Substitutions in a nanobody designed against a Hint domain

The target is a Hedgehog/Intein (Hint) domain-containing protein from Alphaproteobacteria.

Target sequence: MPILDIFDDHHNGLTGPICGGFDVTPDDATDLPQMTRGVMVGSVGDVAVVLKSGDAITLPALSPGVIYPVRITRVLATGTTASGIKGLI

Starting nanobody, numbered sequentially along the chain: QVQLVESGGGLVQSGDSLRLSCTASGRTSEIRYWGWYRQAPGKRRELVADIFRHGYTLYADSVKGRFTISRDNTKDTVYLQMNSLKPEDTAVYYCNARYGDFGESYWGKGTQVTVSS

Structure prediction before any mutation:
């Protein structure tokens, strides 16, 4: 039996619960499969990203166990030292 | 309607230089950043260079030190200066621009670069 979701017809806003995700392999050339609503890391480290705005910045010293509420389109290999990166949607 | 038009491709000899240009029309105030990509026969399209919104640049390892991406925001134009060309640089080069709040990706039709030995 499929799991029933009584909110299936509701719009999921930017601040709504995370309900999807994907593993991230940092790659200078490849966009993420979707623009994120958040990011997490499995190890402490920097995460170099391209934000929705088109800015490329390094997010410094991200910690495991934290959801960082950022809209990113790419995680760059250059400048990323964290591992176990998850894109959240 | 957004259009990107590349120019500057051609046939050159190994060691020569070329400069590619790409000019955007339509919604140009919404351009966030630019890139150049290339595709050789039988290969996947690959990143050559990006120039991000505040000027940070990123290059493929195979072109670092030889290619330079630049832009002129007053002309809605991105450039790729290609020096010390090698036969392995032979490809169709595509201009890419990212637009608007949704990061919409637009592509030019491409310009052929052929480098003979």
């Amino acid at each position: 039996m499929p799991i029933l979701d009584i909110f299936d017809d509701h719009h999921n806003g930017l601040t709504g619960p995370i309900c999807g995700g994907f593993d991230v392999t940092p790659d200078d050339a490849t966009d993420l499969p979707q623009m994120t609503r958040g990011v997490m890391v499995g190890s402490v480290g920097d995460v170099a990203v391209v934000l929705k705005s088109g800015d490329a910045i390094t997010l410094p010293a991200l910690s495991p166990g934290v959801i960082y509420p950022v809209r990113i389109t790419r995680v760059l290999a250059t400048g990323t030292t964290a591992s176990g990166i998850k894109g959240l949607i | 309607q957004v259009q990107l038009v590349e120019s500057g491709g051609g046939l050159v000899q190994s060691g020569d230089s070329l400069r590619l240009s790409c000019t955007a029309s339509g919604r140009t105030s919404e351009i966030r950043y630019w890139g150049w990509y290339r595709q050789a026969p039988g290969k996947r399209r690959e990143l050559v260079a990006d120039i991000f919104r505040h000027g940070y640049t990123l290059y493929a390892d195979s072109v670092k030190g030889r290619f330079t991406i630049s832009r002129d925001n007053t002309k809605d134009t991105v450039y790729l200066q290609m020096n010390s060309l090698k036969p392995e640089d032979t490809a169709v080069y595509y201009c890419n621009a990212r637009y608007g709040d949704f990061g919409e990706s637009y592509w030019g039709k491409g310009t052929q670069v052929t480098v003979s030995s």

All structures and effects on binding described here were computed, and none was measured.

The first variant changed the starting design, our initial reference, by Arg53 to Asn in CDR2 and Leu58 to Val. Arg53 had formed a salt bridge with target Asp55 and a backbone hydrogen bond with target Gly54, while Leu58 lay against target Asp28, Leu76 and Thr78. The pair was predicted to weaken binding. No reliable pose emerged, but the lost charge or the shorter hydrophobic side chain could have been responsible.

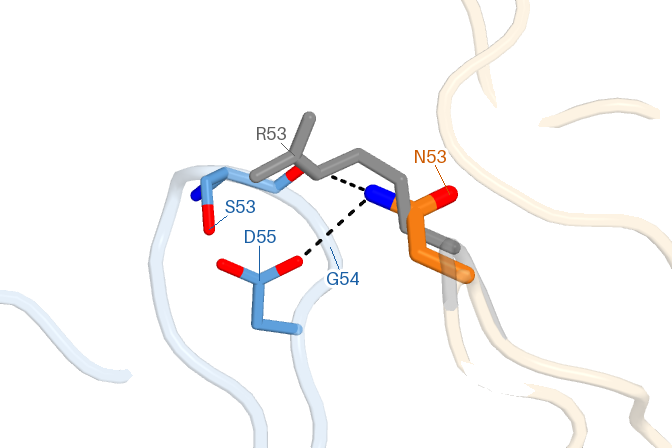
Arg53 to Asn beside target Ser53, Gly54 and Asp55, with the old side chain gray, the new one orange and the target's residues blue. Throughout, dashed lines are the polar contacts of just the one model drawn; the text goes by what most predictions agree on, which may be fewer bonds.

The second variant combined Leu58 to Arg with Arg98 to Glu. In CDR3, Arg98 had made a salt bridge with target Asp31, though it also sat near the like charge of target Arg74. This nanobody was far less likely to bind, by the model, which could not place it with confidence. Glutamate may have been repelled by target Asp31, and arginine may have suited the partly hydrophobic site of Leu58 poorly.

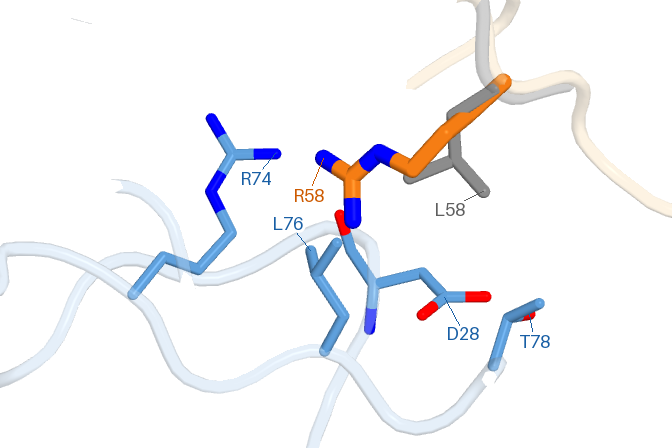
Leu58 to Arg, overlaid on the earlier pose, near target Asp28, Arg74, Leu76 and Thr78.

Next came Tyr33 to Arg alone, in CDR1, where the ring had rested against target Val50 and Gly54. The substitution was predicted to be severely damaging. The binding mode became uncertain, and a reasonable inference is that this nonpolar patch suited a tyrosine ring better than a flexible, charged chain.

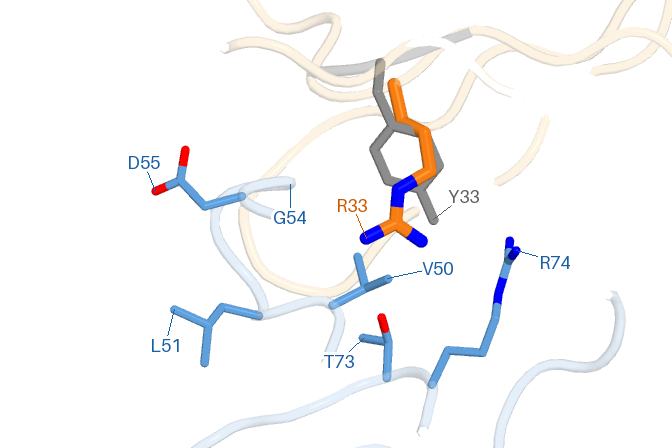
Tyr33 to Arg, overlaid on the earlier pose, near target Val50, Gly54, Thr73 and Arg74.

Arg98 to Phe, also made alone, removed the charge that had lain close to both target Asp31 and target Arg74. It was predicted to strengthen binding, and this variant became the reference. Phe98 settled against target Thr73. Elsewhere, the nanobody's Tyr33 gained hydrogen bonds to target Asp31 and Thr73, and its Tyr37 gained one to the backbone of target Ala29. The ring probably supplied useful packing while relieving repulsion from target Arg74. A salt bridge can be worth giving up when its surroundings are unfavorable.

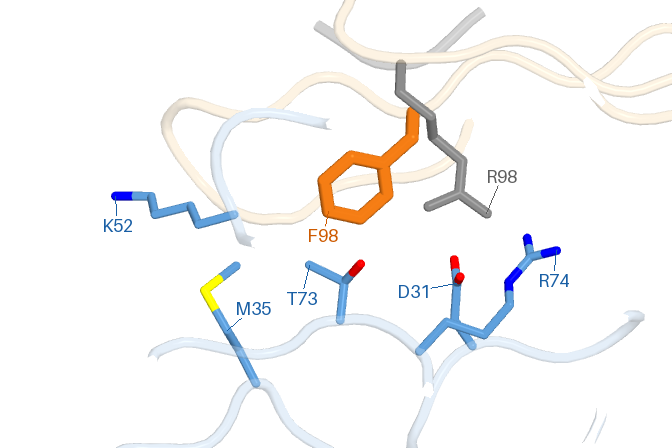
Arg98 to Phe among target Asp31, Thr73 and Arg74.

With Phe98 in place, Arg32 to Gln was paired with Gly100 to Asn. Arg32 in CDR1 had leaned on target Ser53, and Gly100 in CDR3 had only grazed target Lys52. Binding was predicted to weaken greatly, and no dependable complex was obtained. Glycine permits backbone conformations that are costly for other residues, so its replacement may have disturbed the loop, although the substitutions were not separated.

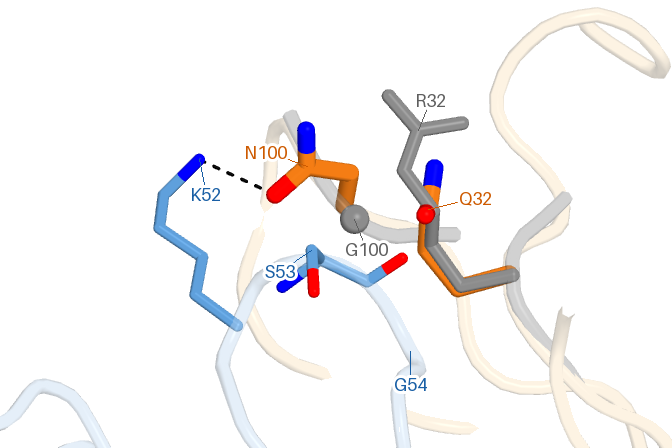
Arg32 to Gln and Gly100 to Asn near target Lys52, Ser53 and Gly54.

The sixth variant altered CDR2 with Phe52 to Leu, His54 to Asn and Tyr56 to Val. Phe52 had covered target Val50 and Ala56, His54 had hydrogen bonded to target Asp55, and Tyr56 had also met target Ala56. The model judged the result much less likely to bind and found no convincing pose. The smaller side chains may have left this face of the target poorly covered.

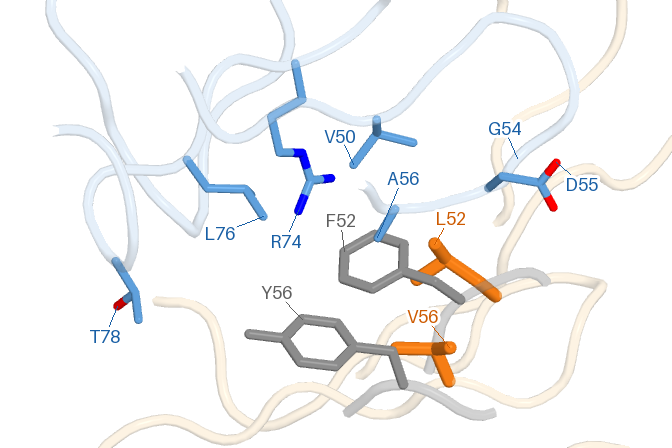
Phe52 to Leu and Tyr56 to Val near target Val50, Asp55 and Ala56.

Phe98 to Gln and Gly100 to Asp then replaced the ring on target Thr73 and the glycine beside target Lys52. Together they were predicted to be highly damaging. Without a trustworthy pose the cause remained open, but lost packing was plausible, as was repulsion between the new aspartate and an acidic target residue such as Asp31.

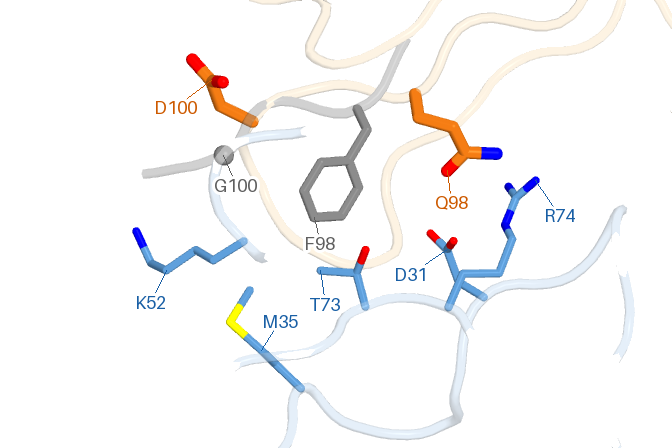
Phe98 to Gln and Gly100 to Asp near target Asp31, Lys52 and Thr73.

The eighth variant carried Glu30 to Ser, Tyr99 to Asp and Gly103 to Tyr. Neither Glu30 nor Tyr99 had made a steady contact, and Gly103 in CDR3 had just brushed target Met35. The combination was predicted to be advantageous, and all three substitutions passed into the new reference. Tyr103 lay along the target loop from Leu32 to Met35 and against target Thr73, hydrogen bonding to the backbone of Leu32 and Thr73. The nanobody's Tyr33 and Phe98 also closed onto target Asp31. Ser30 and Asp99 stayed clear of the target, so the tyrosine, with its broad ring and polar tip, was the likeliest contributor, though it was not tested alone.

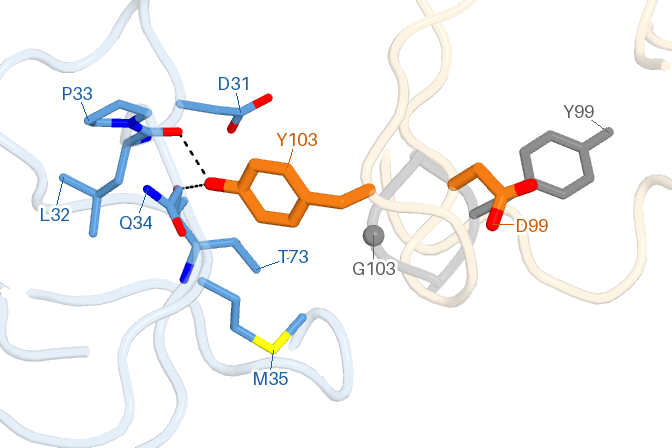
Gly103 to Tyr and Tyr99 to Asp, with target Asp31 through Met35 and Thr73.

Arg32 to Thr, Gly100 to Trp and Tyr103 to Leu followed. These replaced the contact with target Ser53, a light touch on target Met35 and Lys52, and the newly added ring. A large loss of binding was predicted, with no credible placement of the nanobody. Leucine could not supply the tyrosine's side-chain hydrogen bonds, and tryptophan may have crowded the space around the former glycine.

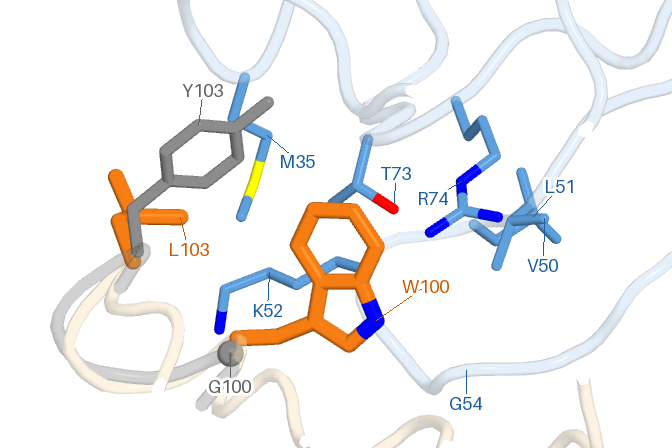
Tyr103 to Leu and Gly100 to Trp, overlaid on the earlier pose, near target Met35, Lys52 and Thr73.

Arg32 to Leu changed only the residue resting on target Ser53. It was predicted to be tolerated, with essentially no change in binding, and the reference kept its arginine. Leu32 made faint contacts with target Lys52, Ser53, Gly54 and Thr73, while the nanobody's Arg53 gained a hydrogen bond to the backbone of target Ser53. A positive charge at position 32 therefore seemed dispensable.

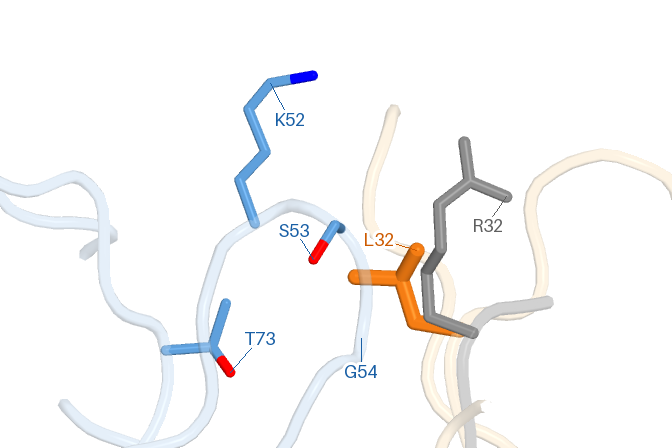
Arg32 to Leu near target Lys52, Ser53, Gly54 and Thr73.

The eleventh variant joined Arg32 to Gln, again beside target Ser53, with Phe52 to His, over target Val50 and Ala56. By the model, it was far less likely to bind, and its pose was unresolved. Histidine is smaller and more polar than phenylalanine and may have matched those nonpolar side chains poorly. The glutamine could not be excused simply because leucine had been tolerated.

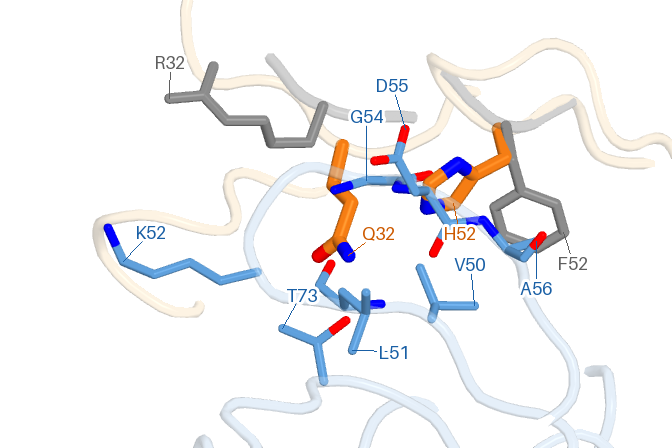
Phe52 to His and Arg32 to Gln, overlaid on the earlier pose, near target Val50, Gly54 and Ala56.

Tyr33 to Asn and Tyr103 to Leu removed rings from both CDR1 and CDR3. Tyr33 by now touched target Asp31, Val50, Gly54 and Thr73, and Tyr103 lined the target loop from Leu32 to Met35. The substitutions were predicted to weaken binding sharply. No well-defined complex remained, perhaps because neither replacement could combine broad packing with a far-reaching hydrogen bond.

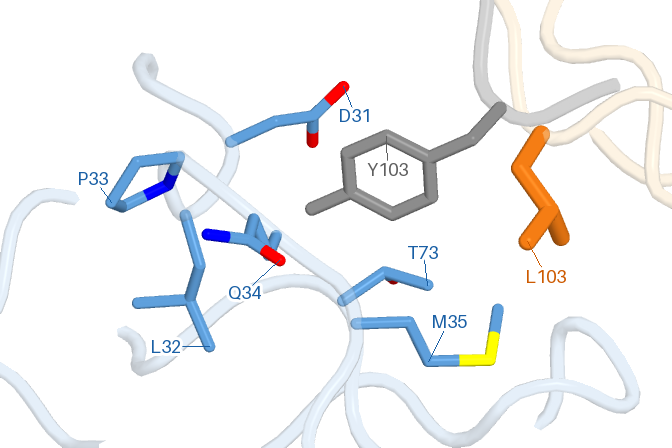
Tyr103 to Leu beside target Asp31 through Met35 and Thr73.

Tyr103 to Thr was then tried with Ser105 to Leu, changing that same ring and a CDR3 serine that scarcely reached target Asp31. This pair was predicted to be very damaging. Thr103 retained only target Met35, and Leu105 remained marginal. The nanobody's Tyr33 and Phe98 lost their packing against target Asp31. New contacts from Tyr37 to target Ala29 and from Gly100 to target Lys52 apparently did not compensate. Threonine has a hydroxyl too, but was probably too short to use it as tyrosine had.

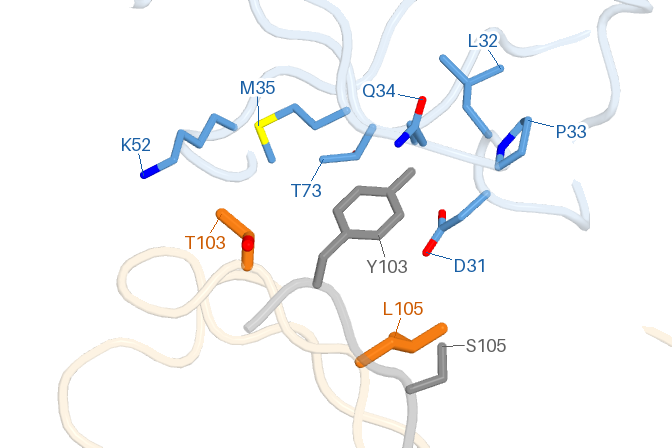
Tyr103 to Thr and Ser105 to Leu near target Asp31 through Met35, Lys52 and Thr73.

The fourteenth variant contained His54 to Arg, Phe98 to Asn and Tyr103 to His. The old residues had respectively engaged target Asp55, target Asp31 and Thr73, and the target loop from Leu32 to Met35. Predicted binding weakened greatly. Arg54 formed a salt bridge with target Asp55, and the nanobody's Phe102 moved against target Asp31 and Thr73. However, Asn98 and His103 held no steady contacts, and Tyr33 lost its hydrogen bonds. The added charge pair seemingly could not offset the disruption of this aromatic cluster.

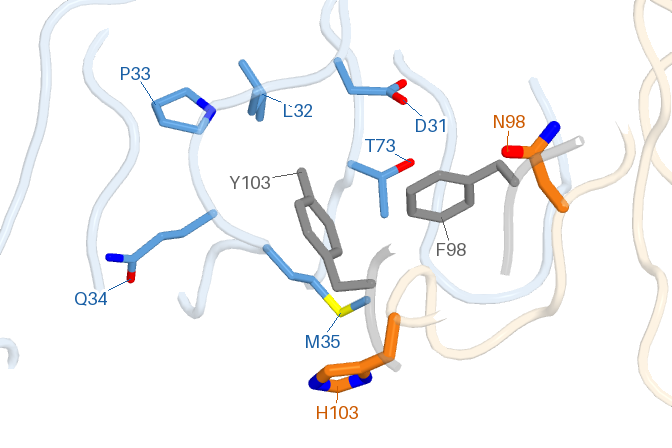
Tyr103 to His and Phe98 to Asn beside target Asp31 through Met35 and Thr73.

Tyr33 to Trp, Arg53 to Ser and Ser105 to Asp were made together. They replaced the hydrogen bond partner of target Asp31 and Thr73, the salt bridge partner of target Asp55, and a slight contact with target Asp31. The variant was much less likely to bind, by the model, and could not be positioned reliably. Each substitution had a possible cost: tryptophan is bulkier and lacks the hydroxyl, serine lacks the charge, and aspartate might repel target Asp31.

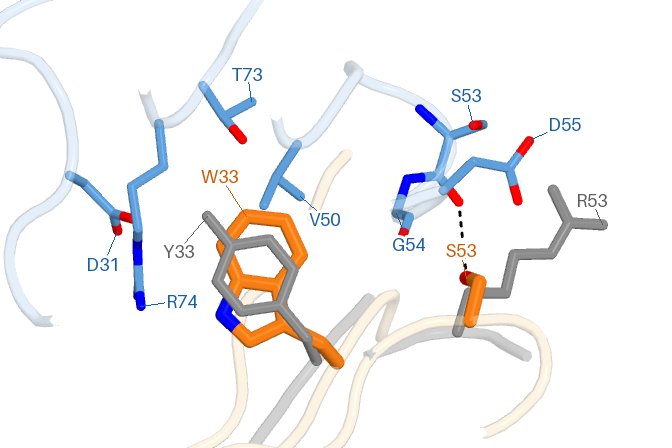
Tyr33 to Trp and Arg53 to Ser near target Asp31, Val50, Asp55 and Thr73.

Gly55 to Asp and Tyr56 to Lys altered neighbors in CDR2. The glycine had made no steady contact, and the tyrosine had rested on target Ala56. The pair was predicted to strengthen binding and was carried into the reference. Lys56 kept the contact with target Ala56 and added a hydrogen bond to its backbone, while the nanobody's Asp55 stayed off the target. Tyr37 gained packing against target Ala29, and Leu58 lost touch with target Leu76. Lysine's long chain and terminal amine may have suited the exposed target strand, although an indirect effect of the aspartate could not be excluded.

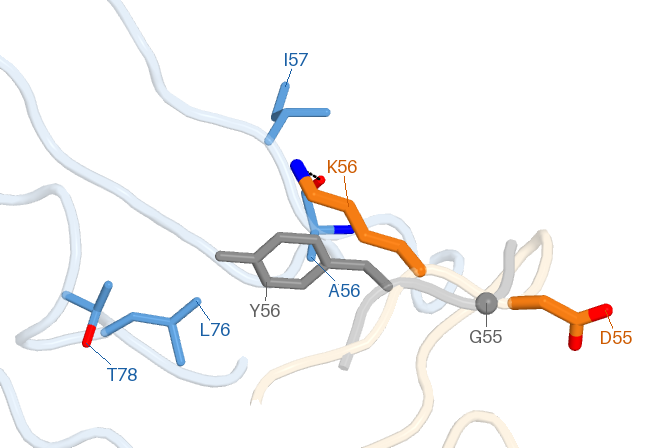
Tyr56 to Lys and Gly55 to Asp near target Ala56, Ile57, Leu76 and Thr78.

The next variant brought Arg32 to Gly, Phe52 to Tyr and Leu58 to Val. The old side chains had touched, in turn, target Ser53, target Val50 and Ala56, and target Asp28 and Thr78. The set was predicted to be strongly damaging. Tyr52 preserved the packing and added a hydrogen bond to target Arg74, and the nanobody's Asp101 gained a salt bridge with target Lys52. Gly32, however, only skimmed target Gly54, and Val58 no longer reached target Thr78. The shortened side chains may have been costly, but the contacts did not fully explain so large a decline.

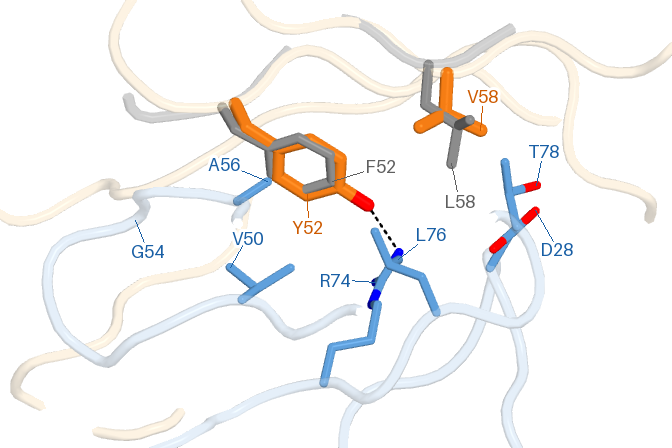
Phe52 to Tyr and Leu58 to Val near target Asp28, Val50, Ala56, Arg74 and Thr78.

Phe52 to Ile, Arg53 to Lys and Tyr103 to Asp changed the residues facing target Val50 and Ala56, target Ser53 through Asp55, and the target loop from Leu32 to Met35. Binding was predicted to be far weaker, and the model settled on no pose. Lysine preserved the charge, so suspicion fell more on the lost rings, especially with an aspartate introduced near backbone carbonyls and target Asp31.

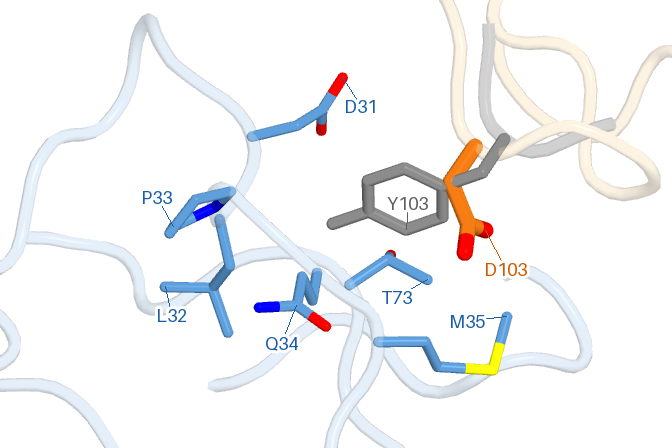
Tyr103 to Asp, overlaid on the earlier pose, beside target Asp31 through Met35 and Thr73.

The nineteenth variant combined Phe52 to Leu, over target Val50 and Ala56, with Gly100 to Asp and Ser105 to Gly, which had lightly touched target Met35 and Asp31 respectively. It was far less likely to bind, by the model, and yielded no reliable structure. Reduced packing or an altered CDR3 conformation could have been responsible.

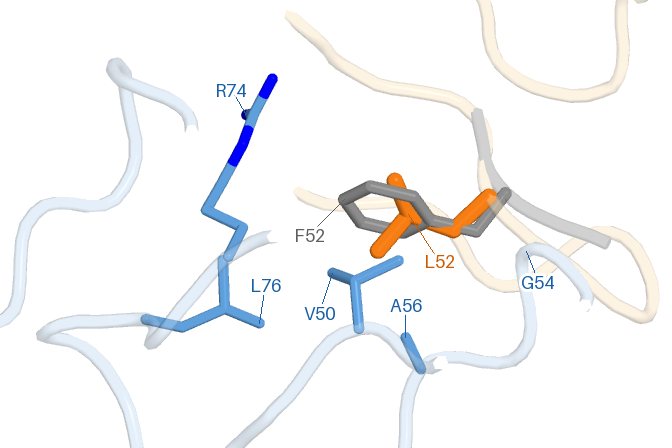
Phe52 to Leu, overlaid on the earlier pose, near target Val50, Gly54 and Ala56.

The best design overall was the sixteenth variant, carrying Glu30 to Ser, Gly55 to Asp, Tyr56 to Lys, Arg98 to Phe, Tyr99 to Asp and Gly103 to Tyr. It was predicted to bind far better than the start, with moderate confidence in the modelled interface.

Final nanobody: QVQLVESGGGLVQSGDSLRLSCTASGRTSSIRYWGWYRQAPGKRRELVADIFRHDKTLYADSVKGRFTISRDNTKDTVYLQMNSLKPEDTAVYYCNAFDGDFYESYWGKGTQVTVSS

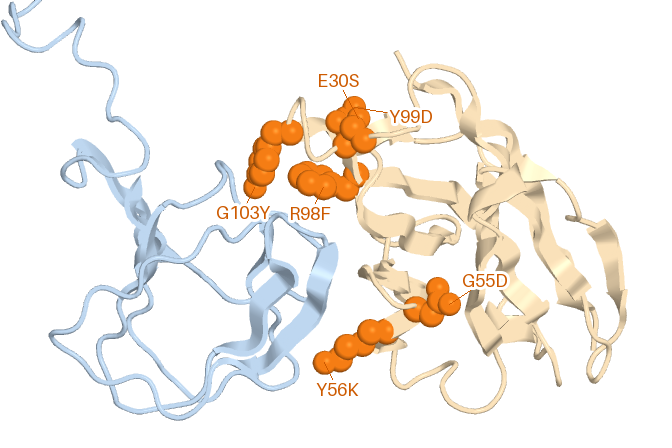
The final complex, with the target pale blue, the nanobody pale orange and the side chains that differ from the start as orange spheres.

Against this target, the predictions favored an aromatic cluster around target Asp31 and Thr73: tyrosine at nanobody position 33, phenylalanine at 98, and tyrosine at 103 to line the adjoining loop and hydrogen bond to the backbone. In CDR2, the favored design had phenylalanine at 52 over target Val50 and Ala56, arginine at 53 for target Asp55, lysine at 56 for the backbone of target Ala56, and leucine at 58 reaching target Asp28 and Thr78. The nanobody's Asp50 paired with target Arg74, and its framework Tyr37 and Leu47 met the loop around target Ala29, though these positions were never varied. Position 32 accepted arginine or leucine.

The predictions argued against charge at positions 33 and 98, against smaller or more polar replacements for the rings at 33, 52, 98 and 103, and against shortening Leu58 or replacing Gly100. Most of these warnings came from combined substitutions, so the evidence was firmest for choosing phenylalanine over arginine at 98 and tyrosine over arginine at 33.